# Tuning a minibinder against a thioesterase domain-containing protein

A patch of protein surface that mixes oily side chains with acidic ones poses a chemical problem. A binder gains by covering the nonpolar groups, but any charge or backbone group it shields from water needs a new partner. The target here, a thioesterase domain-containing protein from Erythrobacteraceae, presents such a patch, with phenylalanines, prolines and a leucine near an acidic stretch of strand.

The target sequence, which may be one domain of the protein, is: MSDPRFHPPAGGLVPHMGITLADEGEGWLEAKMVIEQHHLRSGANALHAASMIALADSVCGFAAGQVLPEGAKGYTTIELKSNFLGTASEGTLIGRADADHLGRTTQVWSSIVTHQETGRKLALFRCTQMILY

The starting design, a 79-residue minibinder, is: MSAEEYRERLVEEIRRKLREALRNDERMVDFLVEKAEEILRKNPPESLDIIVQLLALKMKRVNRIAAEALRELAEAARQ

The predicted pose of the binder on its target:
């Protein structure tokens, strides 16, 4: 095996949570996450709040990365807030990120987490990305 | 490994996979690799999987926009 295929680093939160991308457009990105047992609260037939945060934060982060200003080296989340409005125990979560502010030094992104099968809004999310130069 | 070396390795892997999928259509491979490099410059990936998914979404959007524009041109061209 003198030239094995490159194997990029595996793992991380995004694949661990089963988060994948679903759609995109100008100023927005969608991701999805099929609900599995490890997304639920122990002893309850309900999502752990952190599972919804993982989806919302991830889709906002991927969206921010696609619209970094010229010269930026990266970004980091410096603030987030979420309000949990409902829950589910099965089906698919859709996380939709929309840009609220795309500045040179900061970006603000909102996400809404929706249960695909019922259309119910399960979480509100907003975060601030500090742009790194 | 430097960030540049990492990107170069990801680009080479993406190219290899695309050559297989596109039966060595080198023009299409070169085009898609260029778009993948644009994604990589802005948001170094957590995984190859995410870069490929972003690329697929971008191509889907481009196709939808082009099809709508061509449909409109066809409508405008009636005599």
């Amino acid at each position: 095996m003198s030239d094995p295929r490159f194997h990029p680093p595996a793992g991380g939160l995004v694949p661990h949570m089963g988060i994948t991308l679903a759609d995109e457009g100008e100023g927005w990105l969608e991701a999805k996450m099929v609900i599995e047992q490890h997304h639920l609260r122990s002893g309850a037939n309900a999502l752990h709040a952190a599972s919804m945060i993982a989806l919302a934060d991830s889709v906002c982060g991927f969206a921010a990365g696609q619209v970094l200003p010229e010269g930026a080296k990266g970004y980091t989340t410096i603030e987030l807030k979420s309000n949990f409005l409902g829950t589910a125990s099965e089906g698919t979560l859709i996380g939709r990120a929309d840009a609220d502010h795309l500045g040179r030094t900061t970006q603000v992104w909102s996400s809404i987490v929706t249960h695909q099968e019922t259309g119910r809004k399960l979480a509100l999310f907003r975060c601030t990305q500090m742009i790194l130069y | 490994m430097s960030a540049e070396e990492y990107r170069e390795r990801l680009v080479e892997e993406i190219r290899r996979k695309l050559r297989e999928a596109l039966r060595n259509d080198e023009r299409m491979v070169d085009f898609l690799v260029e778009k993948a490099e644009e994604i990589l410059r802005k948001n170094p990936p957590e995984s190859l999987d995410i870069i490929v998914q972003l690329l697929a979404l971008k191509m889907k959007r481009v196709n939808r926009i082009a099809a709508e524009a061509l449909r409109e041109l066809a409508e405008a061209a009636r005599q």

All structures and outcomes below are computed predictions, and none is a laboratory measurement.

At the start, the binder's third helix lies against target residues Thr20 to Glu26 and also touches target Phe62 and Gln66. Its first helix meets a target loop carrying Phe6, Pro8 and Pro9. Each mutant makes one substitution in the best design so far and is compared with that design. Residues belong to the binder unless marked as the target's.

(1) Ile50 to Val, in the third helix, is predicted to be tolerated. Valine has one carbon fewer but still rests against target Phe62. The binder shifts, and Arg61 loses contacts, including its salt bridge to target Glu26, at no evident net cost. With nothing gained, Ile50 stays.

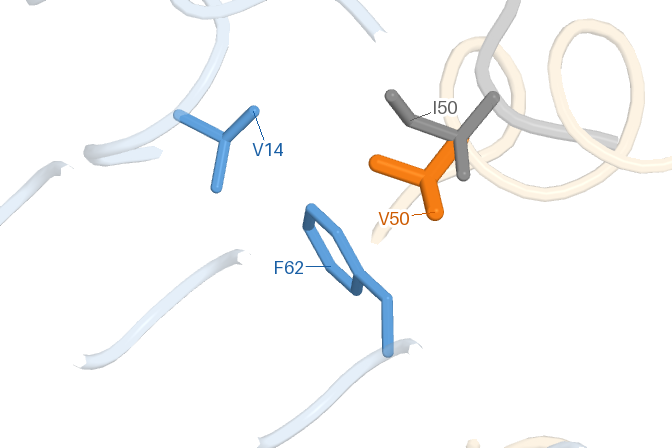
Ile50 to Val near target Val14 and Phe62, with the old side chain gray, the new one orange and target residues blue. These views use one predicted model apiece and draw its polar contacts as dashes; the description keeps to bonds found in a majority of the models.

(2) Ile50 to Lys gives a far poorer predicted binder. Where isoleucine meets target Phe62, the mutant has no reliable placement at all. A likely reason is the cost of burying a charge against a largely nonpolar surface.

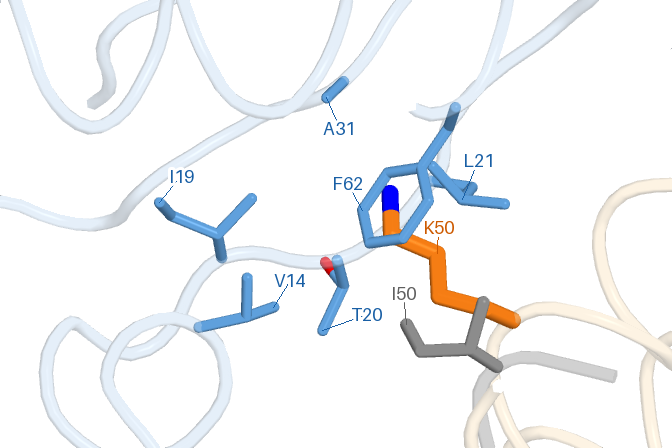
Ile50 to Lys, laid onto the earlier design's pose, with target Val14, Ile19, Thr20, Leu21, Ala31 and Phe62.

(3) Ile50 to Phe underperforms in silico. An aromatic ring might seem a natural partner for target Phe62, yet the modelled complex becomes uncertain. Hydrophobicity alone is apparently not enough, and the ring may be too bulky for the space.

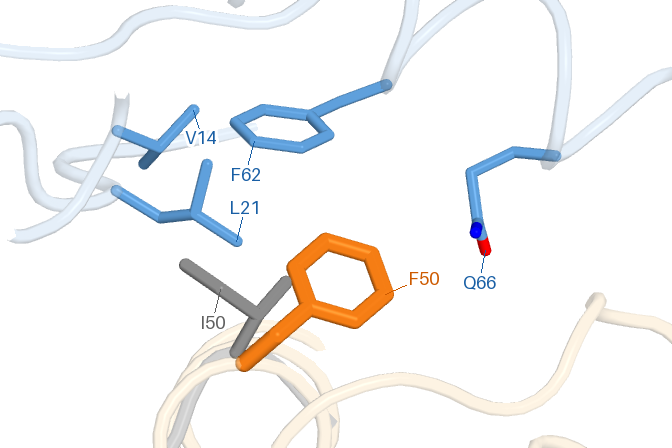
Ile50 to Phe among target Val14, Leu21, Phe62 and Gln66.

(4) With Ile50 to Pro, computed binding goes down. No dependable arrangement replaces the packing against target Phe62. Proline lacks a backbone amide hydrogen and restricts the chain's geometry, so it may distort this part of the helix as well as fill the space poorly.

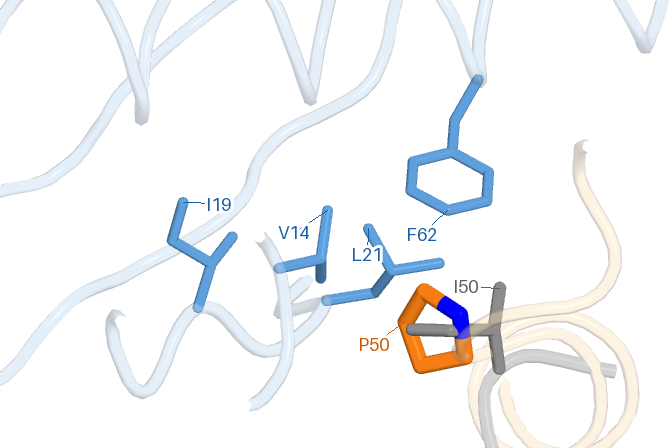
Ile50 to Pro with target Val14, Ile19, Leu21 and Phe62.

(5) Glu13 to Asp, in the first helix, leaves computed binding about level. Neither acid makes a lasting contact with the target, which may explain the indifference. The binder shifts so that Ala3 and Pro45 touch target Phe6 while Arg9 leaves it. The substitution is not kept.

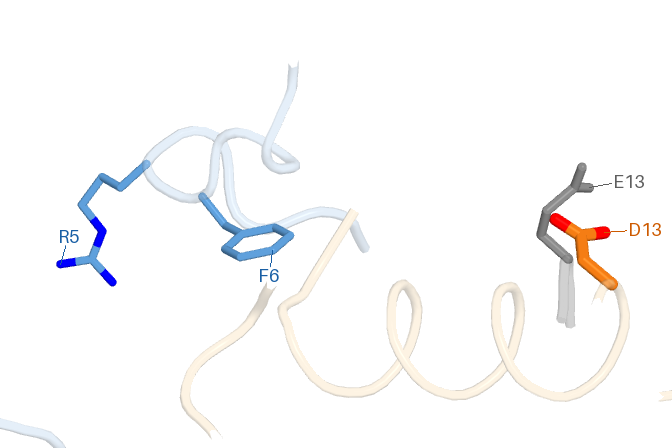
Glu13 to Asp, shown with target Arg5 and Phe6.

(6) Lys58 to Ser, in the third helix, is predicted to be damaging. Lysine forms a salt bridge with target Glu24 and a hydrogen bond with target Gln66, whereas the mutant cannot be placed with confidence. Serine is uncharged and probably too short to reach either partner.

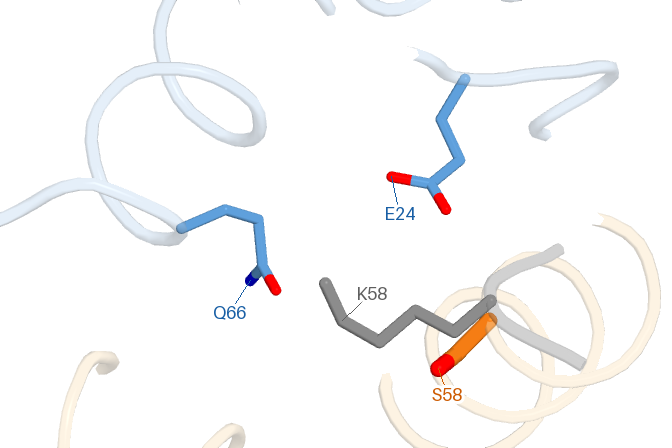
Lys58 to Ser beside target Glu24 and Gln66.

(7) Glu46 to Asp, in the loop before the third helix, is neutral in silico. Glutamate only grazes target Val14 and Phe62, and aspartate grazes just the latter, so neither seems to contribute much. As the binder shifts, Lys60 gains a salt bridge to target Asp23 and Arg61 loses its bridge to target Glu26. Glu46 stays.

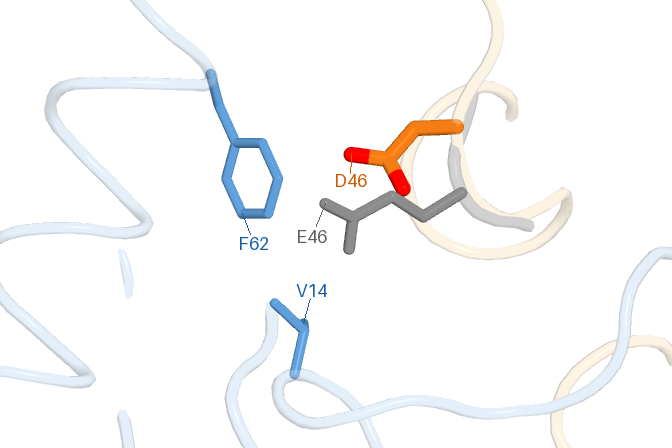
Glu46 to Asp near target Val14 and Phe62.

(8) Leu57 to Tyr, in the third helix, makes a poorer predicted binder. Leucine lies along the target strand from Leu21 to Glu24, but with tyrosine the binder's position is unresolved. The larger ring plausibly keeps the helix from settling against the strand.

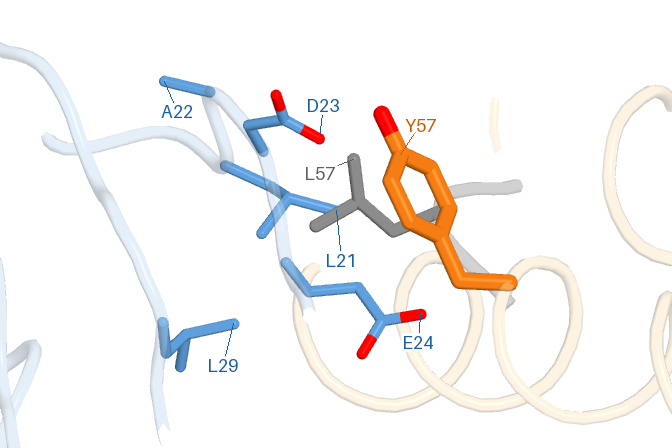
Leu57 to Tyr with target Leu21, Ala22, Asp23, Glu24 and Leu29.

(9) Computed binding falls with Lys58 to Thr. Lysine's links to target Glu24 and Gln66 give way to an ill-defined complex. As with serine, a short hydroxyl side chain seems unable to stand in for a long, positively charged one.

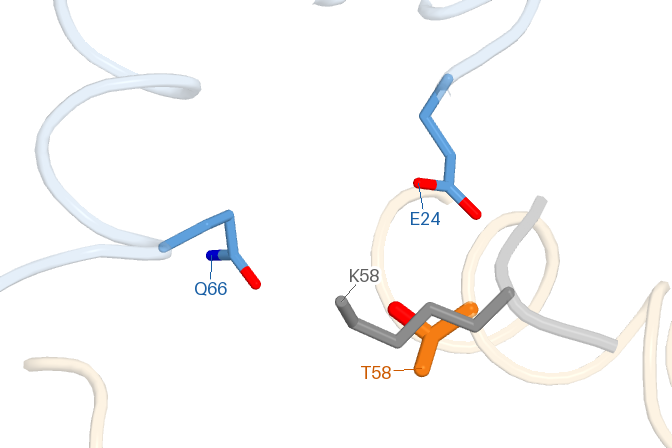
Lys58 to Thr beside target Glu24 and Gln66.

(10) Ile14 to Ala, in the first helix, underperforms in silico. Ile14 has no persistent contact with the target and the mutant has no trustworthy placement, so contacts do not explain the result. Isoleucine may help hold the binder's own helices together.

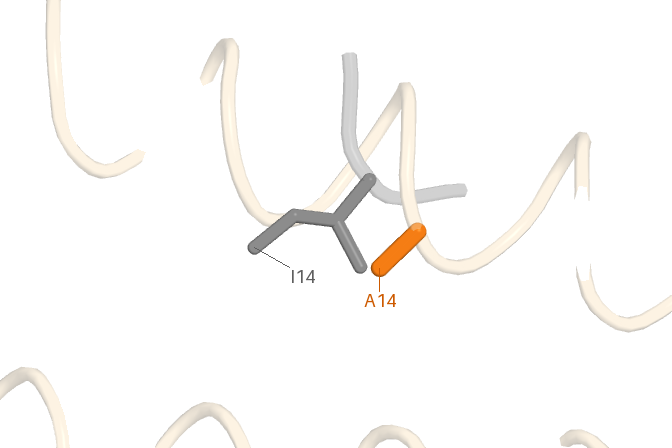
Ile14 to Ala, laid onto the earlier design's pose, with no target residue close enough to draw.

(11) Arg61 to Met, in the third helix, is predicted to be damaging. Arginine lies against target Glu24, Gly25 and Glu26 and pairs with the charge of the last, while methionine leaves the docking uncertain. Mutants 1 and 7 lose that salt bridge without penalty, so a positive charge near this acidic stretch may matter more than any one pairing.

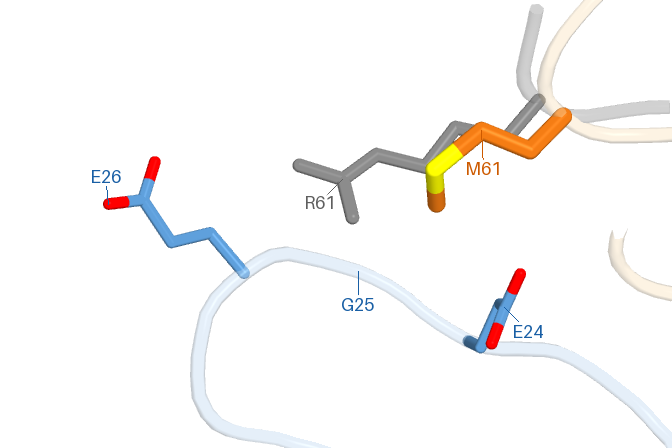
Arg61 to Met with target Glu24, Gly25 and Glu26.

(12) Glu46 to Trp outperforms the starting design in silico. An acid that merely brushes target Val14 and Phe62 becomes a broad ring packed against target Phe62, probably covering more nonpolar surface. The binder also shifts: Lys60 pairs with target Asp23, Arg78 touches target Thr20, and Arg61 loses its packing on target Glu24 and Gly25 and its bridge to target Glu26. This mutant becomes the best design so far.

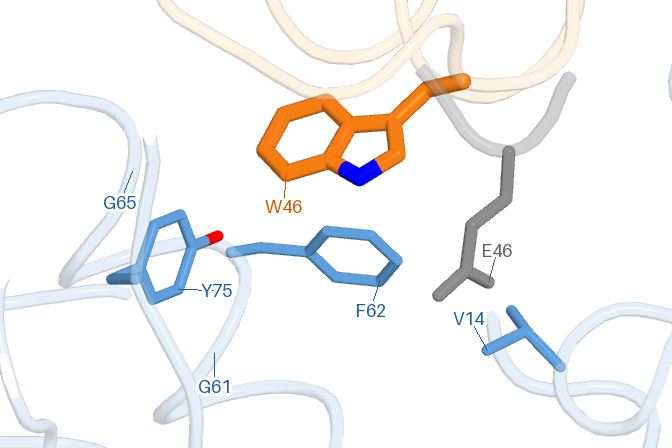
Glu46 to Trp among target Val14, Gly61, Phe62, Gly65 and Tyr75.

(13) Lys58 to Asn lowers computed binding relative to the Trp46 design. Asparagine hardly reaches target Glu24, and both the salt bridge and the hydrogen bond to target Gln66 disappear. New contacts elsewhere, including Trp46 with target Tyr75, do not make up the difference. Serine, threonine and asparagine all lack both lysine's length and its charge, so the two needs cannot be separated.

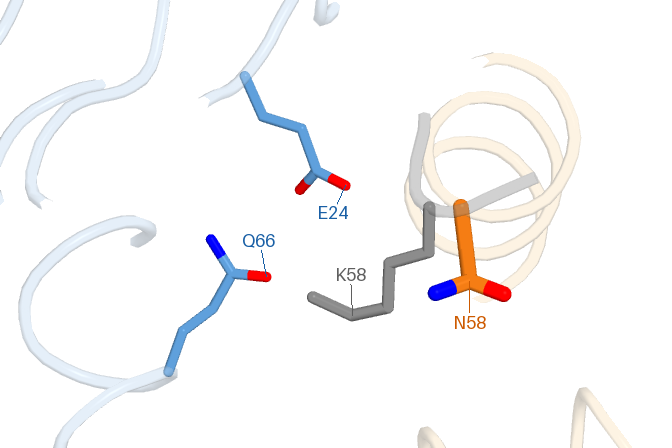
Lys58 to Asn beside target Glu24 and Gln66.

(14) Leu57 to Val is predicted to be advantageous. In the Trp46 design, leucine touches target Leu21, Asp23 and Glu24, and valine keeps these while adding target Ala22. Lys60 gains a hydrogen bond to the backbone of target Ala22 and packs against target Asp23, although Arg78 leaves target Thr20. Taken with the tyrosine result, this suggests that a compact side chain lets the helix sit more snugly on the strand. Val57 is carried forward with Trp46.

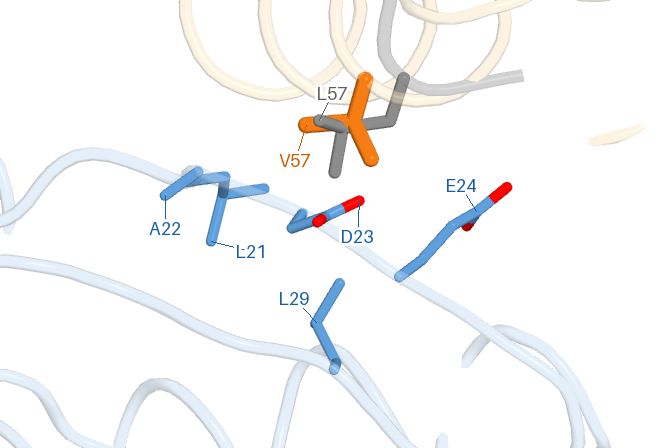
Leu57 to Val with target Leu21, Ala22, Asp23, Glu24 and Leu29.

(15) Tyr6 to Arg, in the first helix, yields a poorer predicted binder. Tyrosine nestles against target Phe6, Pro8 and Pro9, whereas arginine only skims the first two. Asn43 also loses a hydrogen bond to the backbone of target Gly65. Aromatic rings pack well against proline and phenylalanine, and a flexible, charged chain is probably a poor replacement.

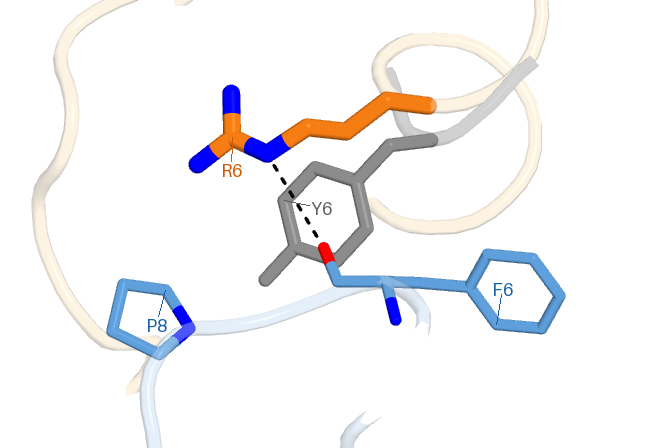
Tyr6 to Arg near target Phe6 and Pro8, with the old binder laid onto the new pose.

(16) With Lys60 to Glu, in the third helix, computed binding drops. Lysine's salt bridge to target Asp23 and hydrogen bond to the backbone of target Ala22 are lost, and glutamate finds no stable partner. Its carboxylate cannot donate a hydrogen bond to a backbone carbonyl and is probably repelled by the aspartate.

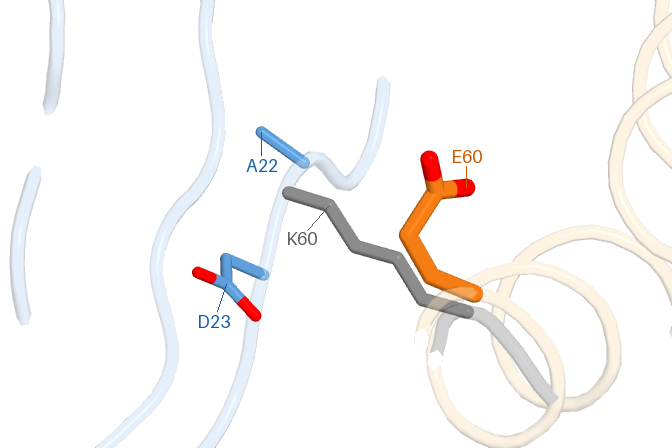
Lys60 to Glu beside target Ala22 and Asp23.

(17) Ile50 to Leu underperforms the best design so far in silico. Both isomers pack against target Phe62, so that contact does not explain the difference, though Asn43 loses its hydrogen bond to the backbone of target Gly65. Since valine is the only tolerated replacement tried, the position may prefer a nonpolar side chain branched at the beta carbon, next to the backbone.

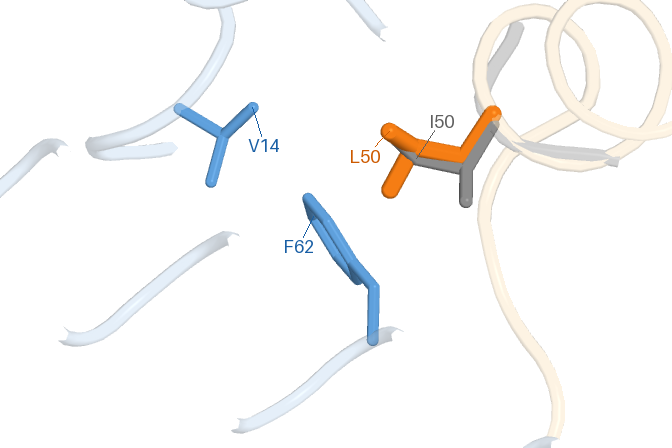
Ile50 to Leu near target Val14 and Phe62.

(18) Pro45 to Gly, in the loop beside Trp46, gives a better predicted binder. Proline's packing against target Phe6 is lost and glycine only just reaches target Pro9, but Lys42 gains a hydrogen bond to the backbone of target Gln66. The benefit may be indirect, with a more flexible loop letting its neighbours settle. Gly45 is kept.

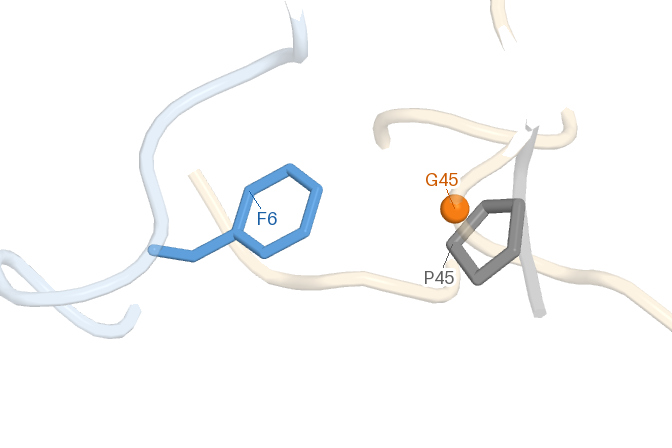
Pro45 to Gly, shown with target Phe6.

The best design overall combines Pro45 to Gly, Glu46 to Trp and Leu57 to Val. It is a far better predicted binder than the start, and its interface is modelled with confidence.

Its sequence is: MSAEEYRERLVEEIRRKLREALRNDERMVDFLVEKAEEILRKNPGWSLDIIVQLLAVKMKRVNRIAAEALRELAEAARQ

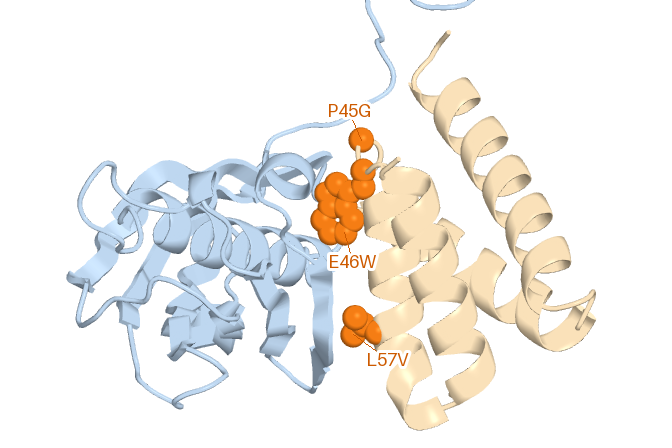
The whole final complex, with the target pale blue, the binder pale orange and side chains that differ from the start as orange spheres.

For this target, the predictions favor well-fitted nonpolar packing. They prefer tryptophan to an acid at binder position 46, against target Phe62 and Gly65, and tyrosine to arginine at position 6, against target Phe6, Pro8 and Pro9. The third helix does best with compact, beta-branched side chains: isoleucine or valine at 50, facing target Phe62, and valine at 57, facing the strand.

Beside this packing, the predictions favor long, positively charged side chains. In the final model, Lys58 links target Glu24 and Gln66, Lys60 engages target Ala22 and Asp23, and Arg61 also pairs with target Asp23. Lys42, Asn43 and Gln53 form hydrogen bonds to the target's backbone, and Ser47 and Leu54 add packing, although no mutant tests these positions. In the loop, glycine is favored over proline at 45.

The predictions argue against charge, proline, an aromatic ring or even leucine at 50, a bulky ring at 57, short neutral side chains at 58, an acid at 60 and methionine at 61. They also disfavor trimming Ile14 to alanine, so a residue can matter without touching the target.